The target is a transporter from Litorivicinus lipolyticus: MLLGLDPRLSPDLLHALASMGHGDSIALVDANYPAAAQATRLICARGFGLIDALQAVQSLLPLESASMPNAERPIHQKIQQCCKISVAPLPDSEFYSAVRGCFAIVATGAPELYGNVVLTKAAIGS

The starting binder is a nanobody: QVQLQQSGGGLVQAGGSLRLSCAASGRTSSIKFIGWFRQAPGKEREFVGGIFWKDDATTYADSVRGRFTISRDDAKATVYLQMNSLKPEDTAVYYCATLLGIDMSRIAREYDIWGQGTQVTVSS

Computed backbone of the complex, before any changes:
Amino acid sequence: MLLGLDPRLSPDLLHALASMGHGDSIALVDANYPAAAQATRLICARGFGLIDALQAVQSLLPLESASMPNAERPIHQKIQQCCKISVAPLPDSEFYSAVRGCFAIVATGAPELYGNVVLTKAAIGS
Amino acid sequence: QVQLQQSGGGLVQAGGSLRLSCAASGRTSSIKFIGWFRQAPGKEREFVGGIFWKDDATTYADSVRGRFTISRDDAKATVYLQMNSLKPEDTAVYYCATLLGIDMSRIAREYDIWGQGTQVTVSS
């Protein structure tokens, strides 16, 4: 555990976040998502729900955009309430194409169907 | 800390089969995933497939899905790559590898520990 970091940020997750460039994306996906089959880079965080993972990641990752499935489930309201920026609901084909294009996929233990979000890294500057 | 020793390989006719082995030794409790890569002459190392150490879940590149099968013998700390329906384009040096950082990657440069490589040649 390090001072000033959310304790849910594992060394593996920290390494992935630090390796992302401006405009790279990271997906946080539910337990049913076929992450191992689709990920270029996979980080397992099965001990966390989706909202836990979102809170941890956004505590460190500067965000320029975010998207989620347009399924209007209770988890999607929670994602909007939790995320520091507006989260765009996207059609399934567009959203899951974005997941497959991400720098990394974080496989959570979230039980909610369609409990997925894609976060895109902003530039750090000023 | 972790060492990977490969065996198997050789020359086989198109349509044939081969089984490669990758035996892990040392601090095997640190292994999360064993990946298989291959490198044809003049090309970069290409992800073939791999197996998660904890639950034996597997993943494959599209080019080998349905033809190659990866399995693990926990008692021997050994991973197997069963290659069926081999084609001349499968000719390459095959490597097993493991990484120390994230849980899995399809990117060869992210792997820290490599086996010595095994030549597979598929004749037409």
């Amino acid at each position: 555990m390090l001072l000033g970091l959310d304790p849910r940020l594992s060394p593996d997750l920290l390494h992935a976040l630090a390796s992302m460039g401006h405009g790279d994306s990271i997906a946080l996906v539910d337990a049913n998502y076929p992450a191992a089959a689709q990920a270029t880079r996979l980080i397992c965080a099965r001990g966390f729900g989706l909202i836990d993972a979102l809170q941890a990641v956004q505590s460190l990752l500067p965000l320029e955009s975010a998207s989620m499935p347009n399924a209007e489930r209770p988890i999607h309201q929670k994602i909007q309430q939790c995320c520091k920026i507006s989260v765009a609901p996207l059609p399934d084909s567009e959203f899951y194409s974005a997941v497959r294009g991400c720098f990394a996929i974080v496989a959570t233990g979230a039980p909610e169907l369609y409990g997925n979000v894609v976060l895109t890294k902003a530039a750090i500057g000023s | 800390q972790v060492q990977l020793q490969q065996s198997g390989g050789g020359l086989v006719q198109a349509g044939g089969s081969l089984r490669l082995s990758c035996a892990a030794s040392g601090r095997t409790s640190s292994i999360k995933f064993i990946g298989w890569f291959r490198q044809a002459p003049g090309k970069e190392r290409e992800f073939v497939g791999g197996i998660f150490w904890k639950d034996d879940a597997t993943t494959y590149a599209d080019s080998v899905r349905g033809r190659f099968t990866i399995s693990r013998d926990d008692a021997k700390a050994t991973v197997y790559l069963q290659m069926n329906s081999l084609k001349p384009e499968d000719t390459a040096v095959y490597y097993c590898a493991t990484l120390l950082g994230i849980d899995m990657s399809r990117i060869a440069r992210e792997y820290d520990i490599w086996g010595q490589g095994t030549q597979v040649t598929v004749s037409s």

The site on the target comprises a strand (R41 to C44), the helix and loop leading into it (A36 to T40), another helix (D12, H15, A16) and the loop residue F103. The nanobody approaches mainly through CDR3, and its numbering is sequential, not an antibody scheme. All structures and binding outcomes here are predicted, not measured. Each candidate mutates the parent sequence, meaning the best binder so far.

## Candidate 1: R106L

Binder R106, in CDR3, hydrogen-bonds to the backbone of target A37 and A39, and its own backbone pairs with T40. Computationally, the R106L binder compares unfavorably with the parent sequence. No reliable pose emerges, plausibly because leucine cannot replace arginine's side-chain hydrogen bonds.

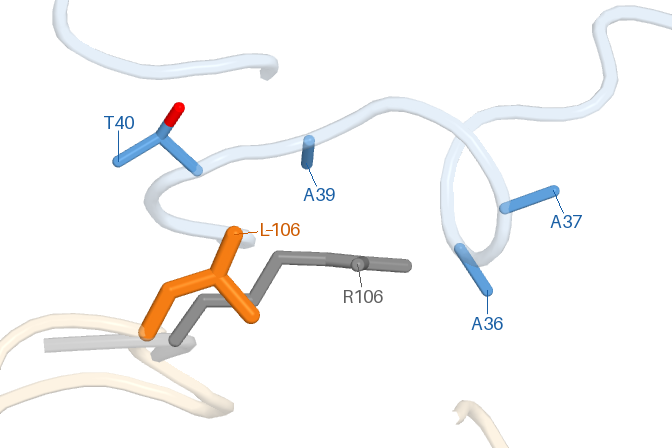
R106L near target A36, A37, A39 and T40, with the old side chain gray, the new one orange and target residues blue. These views use one predicted model apiece and draw its polar contacts as dashes; the text follows the consensus of the predictions, so the two can differ.

## Candidate 2: S105Y and E110K

In CDR3, S105 grazes target T40 and R41, while E110 forms a salt bridge with R41. Predicted engagement of the target wanes. The binder cannot be placed with confidence. Lysine may repel R41, though the bulky tyrosine could also contribute.

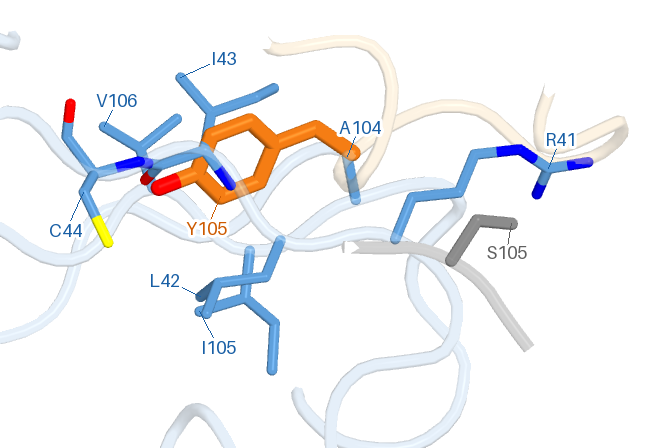
S105Y overlaid on the parent's pose, near target R41 to C44.

## Candidate 3: D103R and M104F

Binder D103 and M104 both make backbone hydrogen bonds with target L42. D103 also bonds to the C44 backbone and lies near the like-charged D12, while M104 rests against A39 and L42. The pair gives a predicted loss of affinity. No dependable pose results; either larger side chain might disturb the backbone pairing.

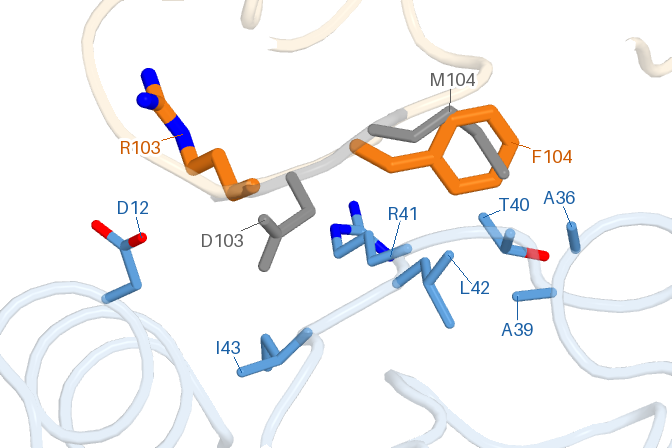
D103R and M104F overlaid on the parent's pose, near target D12, A39 and L42.

## Candidate 4: D103R and M104I

The same two binder residues along target L42 change, with isoleucine now replacing methionine. This sequence is predicted to bind more loosely. Its placement is again uncertain. Arginine might attract target D12, yet neither pairing shows a benefit, and its own effect is never isolated.

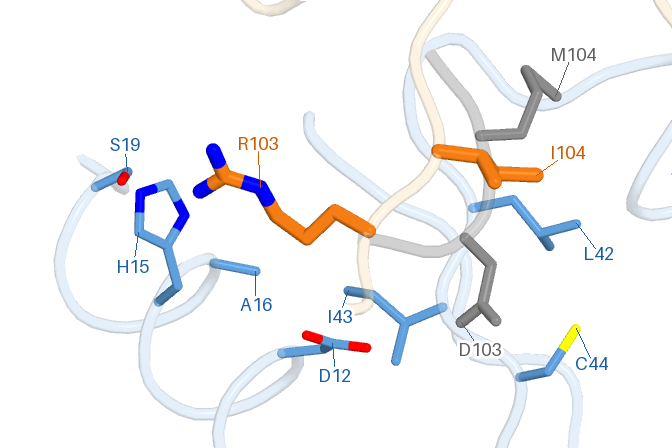
D103R and M104I overlaid on the parent's pose, near target D12, H15 and L42 to C44.

## Candidate 5: E110D

Binder E110 lies against target R41 and pairs with its charge. Computationally, the E110D binder compares favorably and becomes the parent sequence. Aspartate keeps the salt bridge without the packing. Its shorter side chain may sacrifice less flexibility on binding, although the contacts alone do not explain the gain.

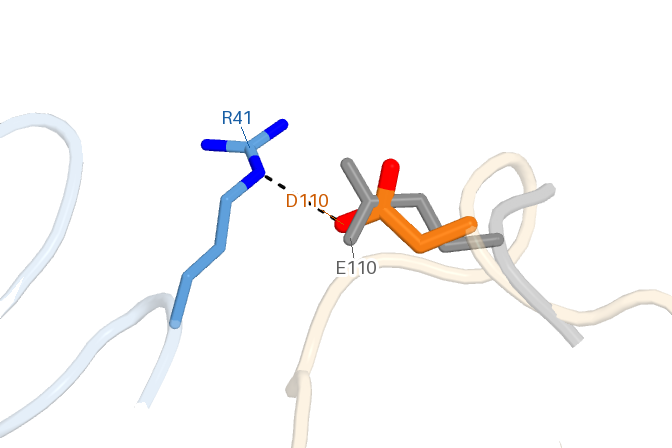
E110D beside target R41.

## Candidate 6: T59I and G101H

In the current parent, T59 of CDR2 skims target A36 and A37, and G101 of CDR3 skims D12. Modelled engagement intensifies, and both mutations carry forward. H101 rests against target H15, I59 only brushes A36, and binder R106 gains a hydrogen bond to the A36 backbone. The added ring contact is a plausible cause, but neither mutation is tested alone.

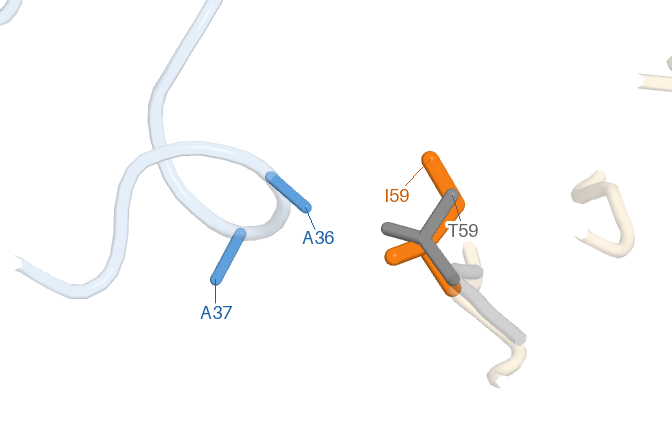
T59I beside target A36 and A37.

## Candidate 7: I59D and S105D

Binder I59 has marginal contact with target A36, as S105 does with T40 and R41. The result is a large predicted loss of affinity. No convincing pose is found. Either carboxylate may be costly to strip of water, and D105 adds charge to a loop already carrying D103 and D110.

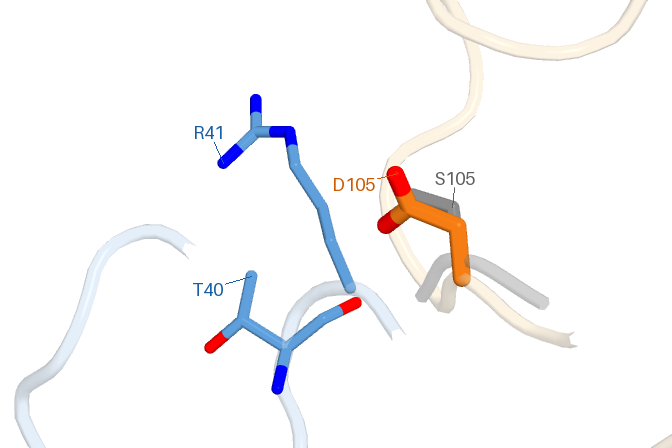
S105D overlaid on the parent's pose, near target T40 and R41.

## Candidate 8: L100F

Binder L100, in CDR3, scarcely reaches target D12. The L100F sequence is predicted to bind about as tightly as the parent, which is retained. Phenylalanine finds no steady target contact, suggesting that this position contributes little directly.

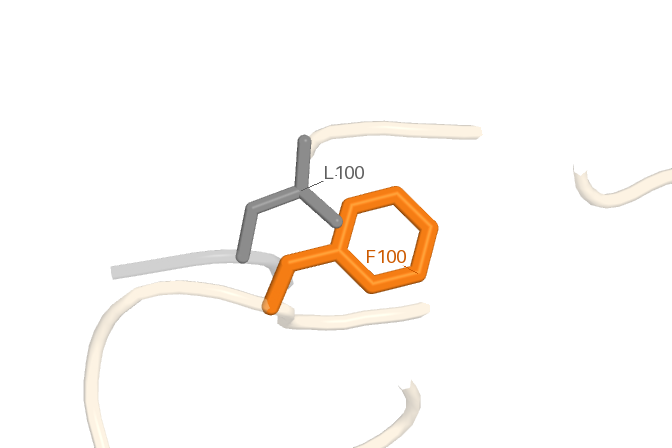
L100F, with no target residue close enough to draw.

## Candidate 9: I59R

Binder I59 lightly touches target A36. Computationally, the I59R binder compares very unfavorably with the parent sequence. Arginine contacts A36 and A37 and hydrogen-bonds to the A36 backbone, but binder M104 and R106 both lose their hold on A36. The new interactions appear to displace more valuable ones.

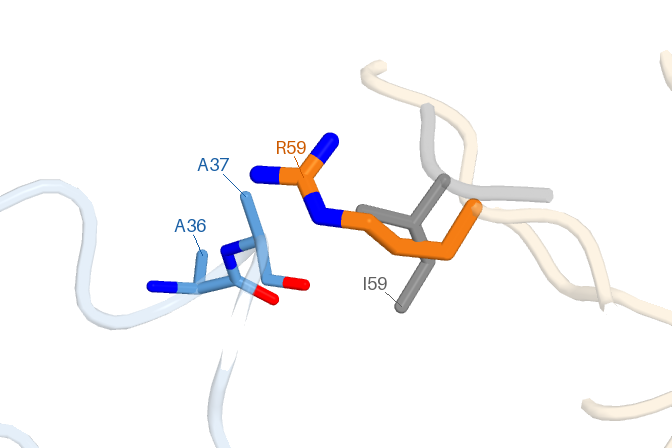
I59R beside target A36 and A37.

## Candidate 10: I102F

Binder I102, in CDR3, sits against target R41 and I43. Predicted engagement intensifies greatly, and this candidate becomes the parent sequence. Phenylalanine keeps both contacts and adds target H15, A16 and F103. Its broad ring probably fills a space between strand and helix that isoleucine cannot span, burying more nonpolar surface.

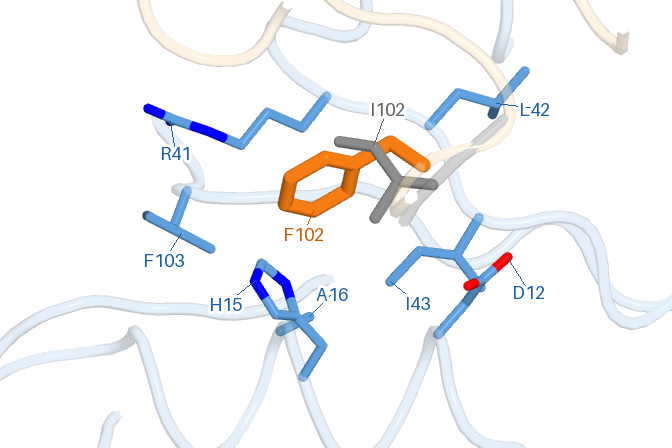
I102F among target H15, A16, R41, I43 and F103.

## Candidate 11: I59L and R106Y

Binder I59 now leans on target A36, and R106 hydrogen-bonds to the backbone of A36, A37, A39 and T40. Predicted affinity drops sharply. The variant has no trustworthy pose. Tyrosine cannot reproduce arginine's fan of hydrogen-bond donors, an explanation consistent with R106L, although I59L may share the blame.

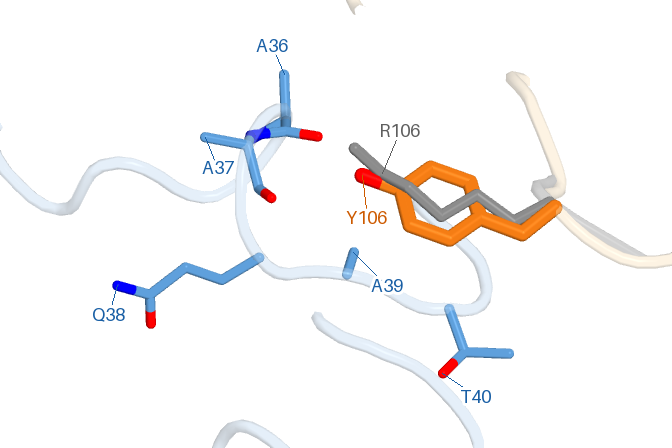
R106Y overlaid on the parent's pose, near target A36 to T40.

## Candidate 12: F52M

Binder F52, in CDR2, packs against target A36 and L42. The F52M sequence is expected to bind with roughly unchanged tightness, and the parent stays. Methionine only grazes L42, so the ring's packing seems dispensable.

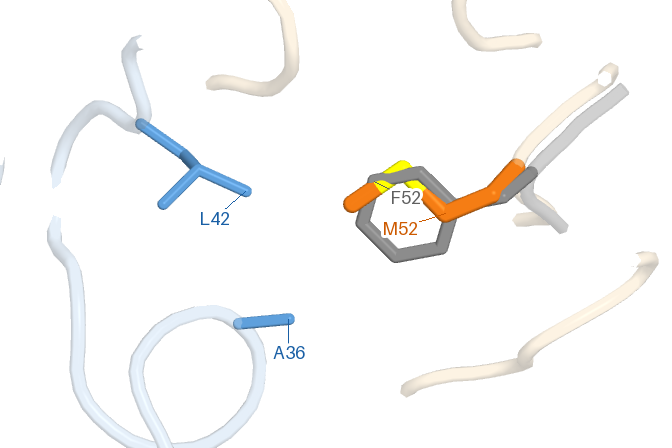
F52M beside target A36 and L42.

## Candidate 13: H101G and M104F

Binder H101 contacts target H15, while M104 nestles among A36, A39 and L42. Computationally, this binder falls far behind the parent sequence. G101 merely brushes D12 and H15. F104 keeps only the packing and backbone bond with L42, and binder R106 loses its bond to A36. A rigid ring may fit less well than flexible methionine, but removing the histidine could matter too.

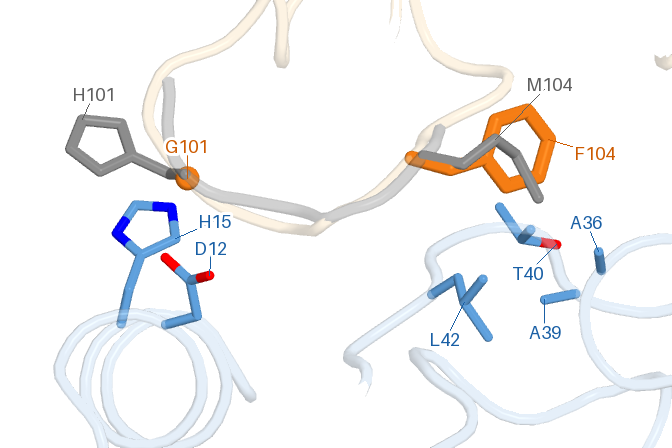
H101G and M104F near target D12, H15, A36, A39 and L42.

## Candidate 14: F102P

Binder F102 spans target H15, A16, R41, I43 and F103. With proline, modelled engagement wanes. P102 touches only R41 and L42, and binder M104 loses target A39. Binder H101 gains contact with target P11 and a hydrogen bond to D12, apparently too little to replace the ring.

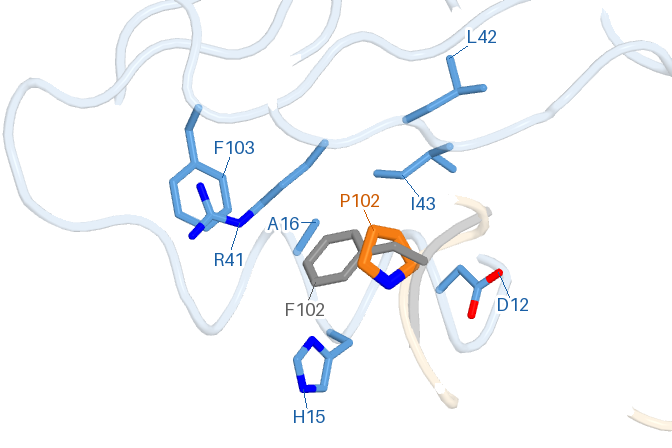
F102P among target H15, A16, R41, L42, I43 and F103.

## Candidate 15: D103S and I107F

Binder D103 runs along target L42 to C44, close to D12, and I107 rests on T40. The pair brings a large predicted loss of affinity. Serine preserves the strand contacts and removes the like-charge pairing, and F107 reaches both T40 and R41. However, binder F102 loses target I43. A shift of that ring may matter, but the contacts do not fully explain so large a loss.

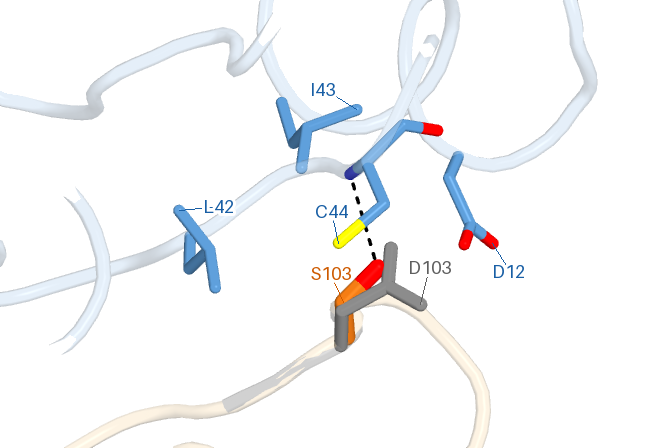
D103S near target D12, L42, I43 and C44.

## The final design and the target's preferences

The best design is candidate 10, carrying T59I, G101H, I102F and E110D. It is predicted to bind far better than the starting nanobody, with a confidently modelled interface.

Its sequence is: QVQLQQSGGGLVQAGGSLRLSCAASGRTSSIKFIGWFRQAPGKEREFVGGIFWKDDATIYADSVRGRFTISRDDAKATVYLQMNSLKPEDTAVYYCATLLHFDMSRIARDYDIWGQGTQVTVSS

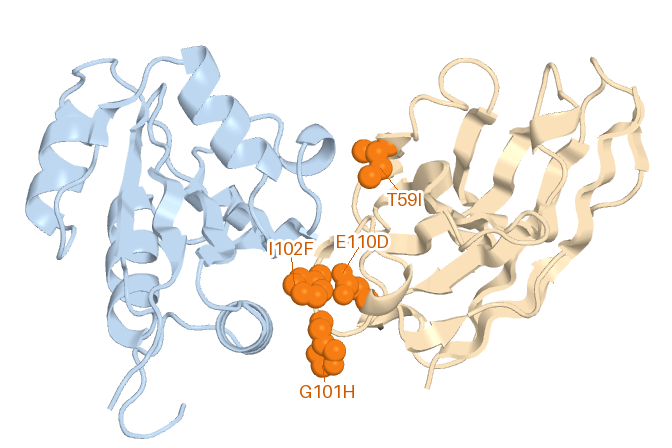
The final complex, with the target pale blue, the binder pale orange and the mutated side chains as orange spheres.

The predictions favor a CDR3 whose backbone pairs with the target strand through binder positions 103 and 104. The clearest side-chain preferences are phenylalanine at 102, bridging strand and helix; arginine at 106, bonding to the target backbone at A36, A37 and A39; and a short acid at 110, facing target R41. Binder H101 and I59 are favored as a pair. D103 and M104 are worth keeping, though that evidence comes only from double mutations. Binder K32 retains its salt bridge with target D12 but is untested, while positions 52 and 100 each tolerate the one hydrophobic swap tried.

The predictions disfavor proline at binder position 102, arginine at 59 and the tested replacements of R106, as well as the combinations that alter S105, reverse the charge at 110 or enlarge I107. Above all, they favor adding contacts while preserving those of F102, M104 and R106.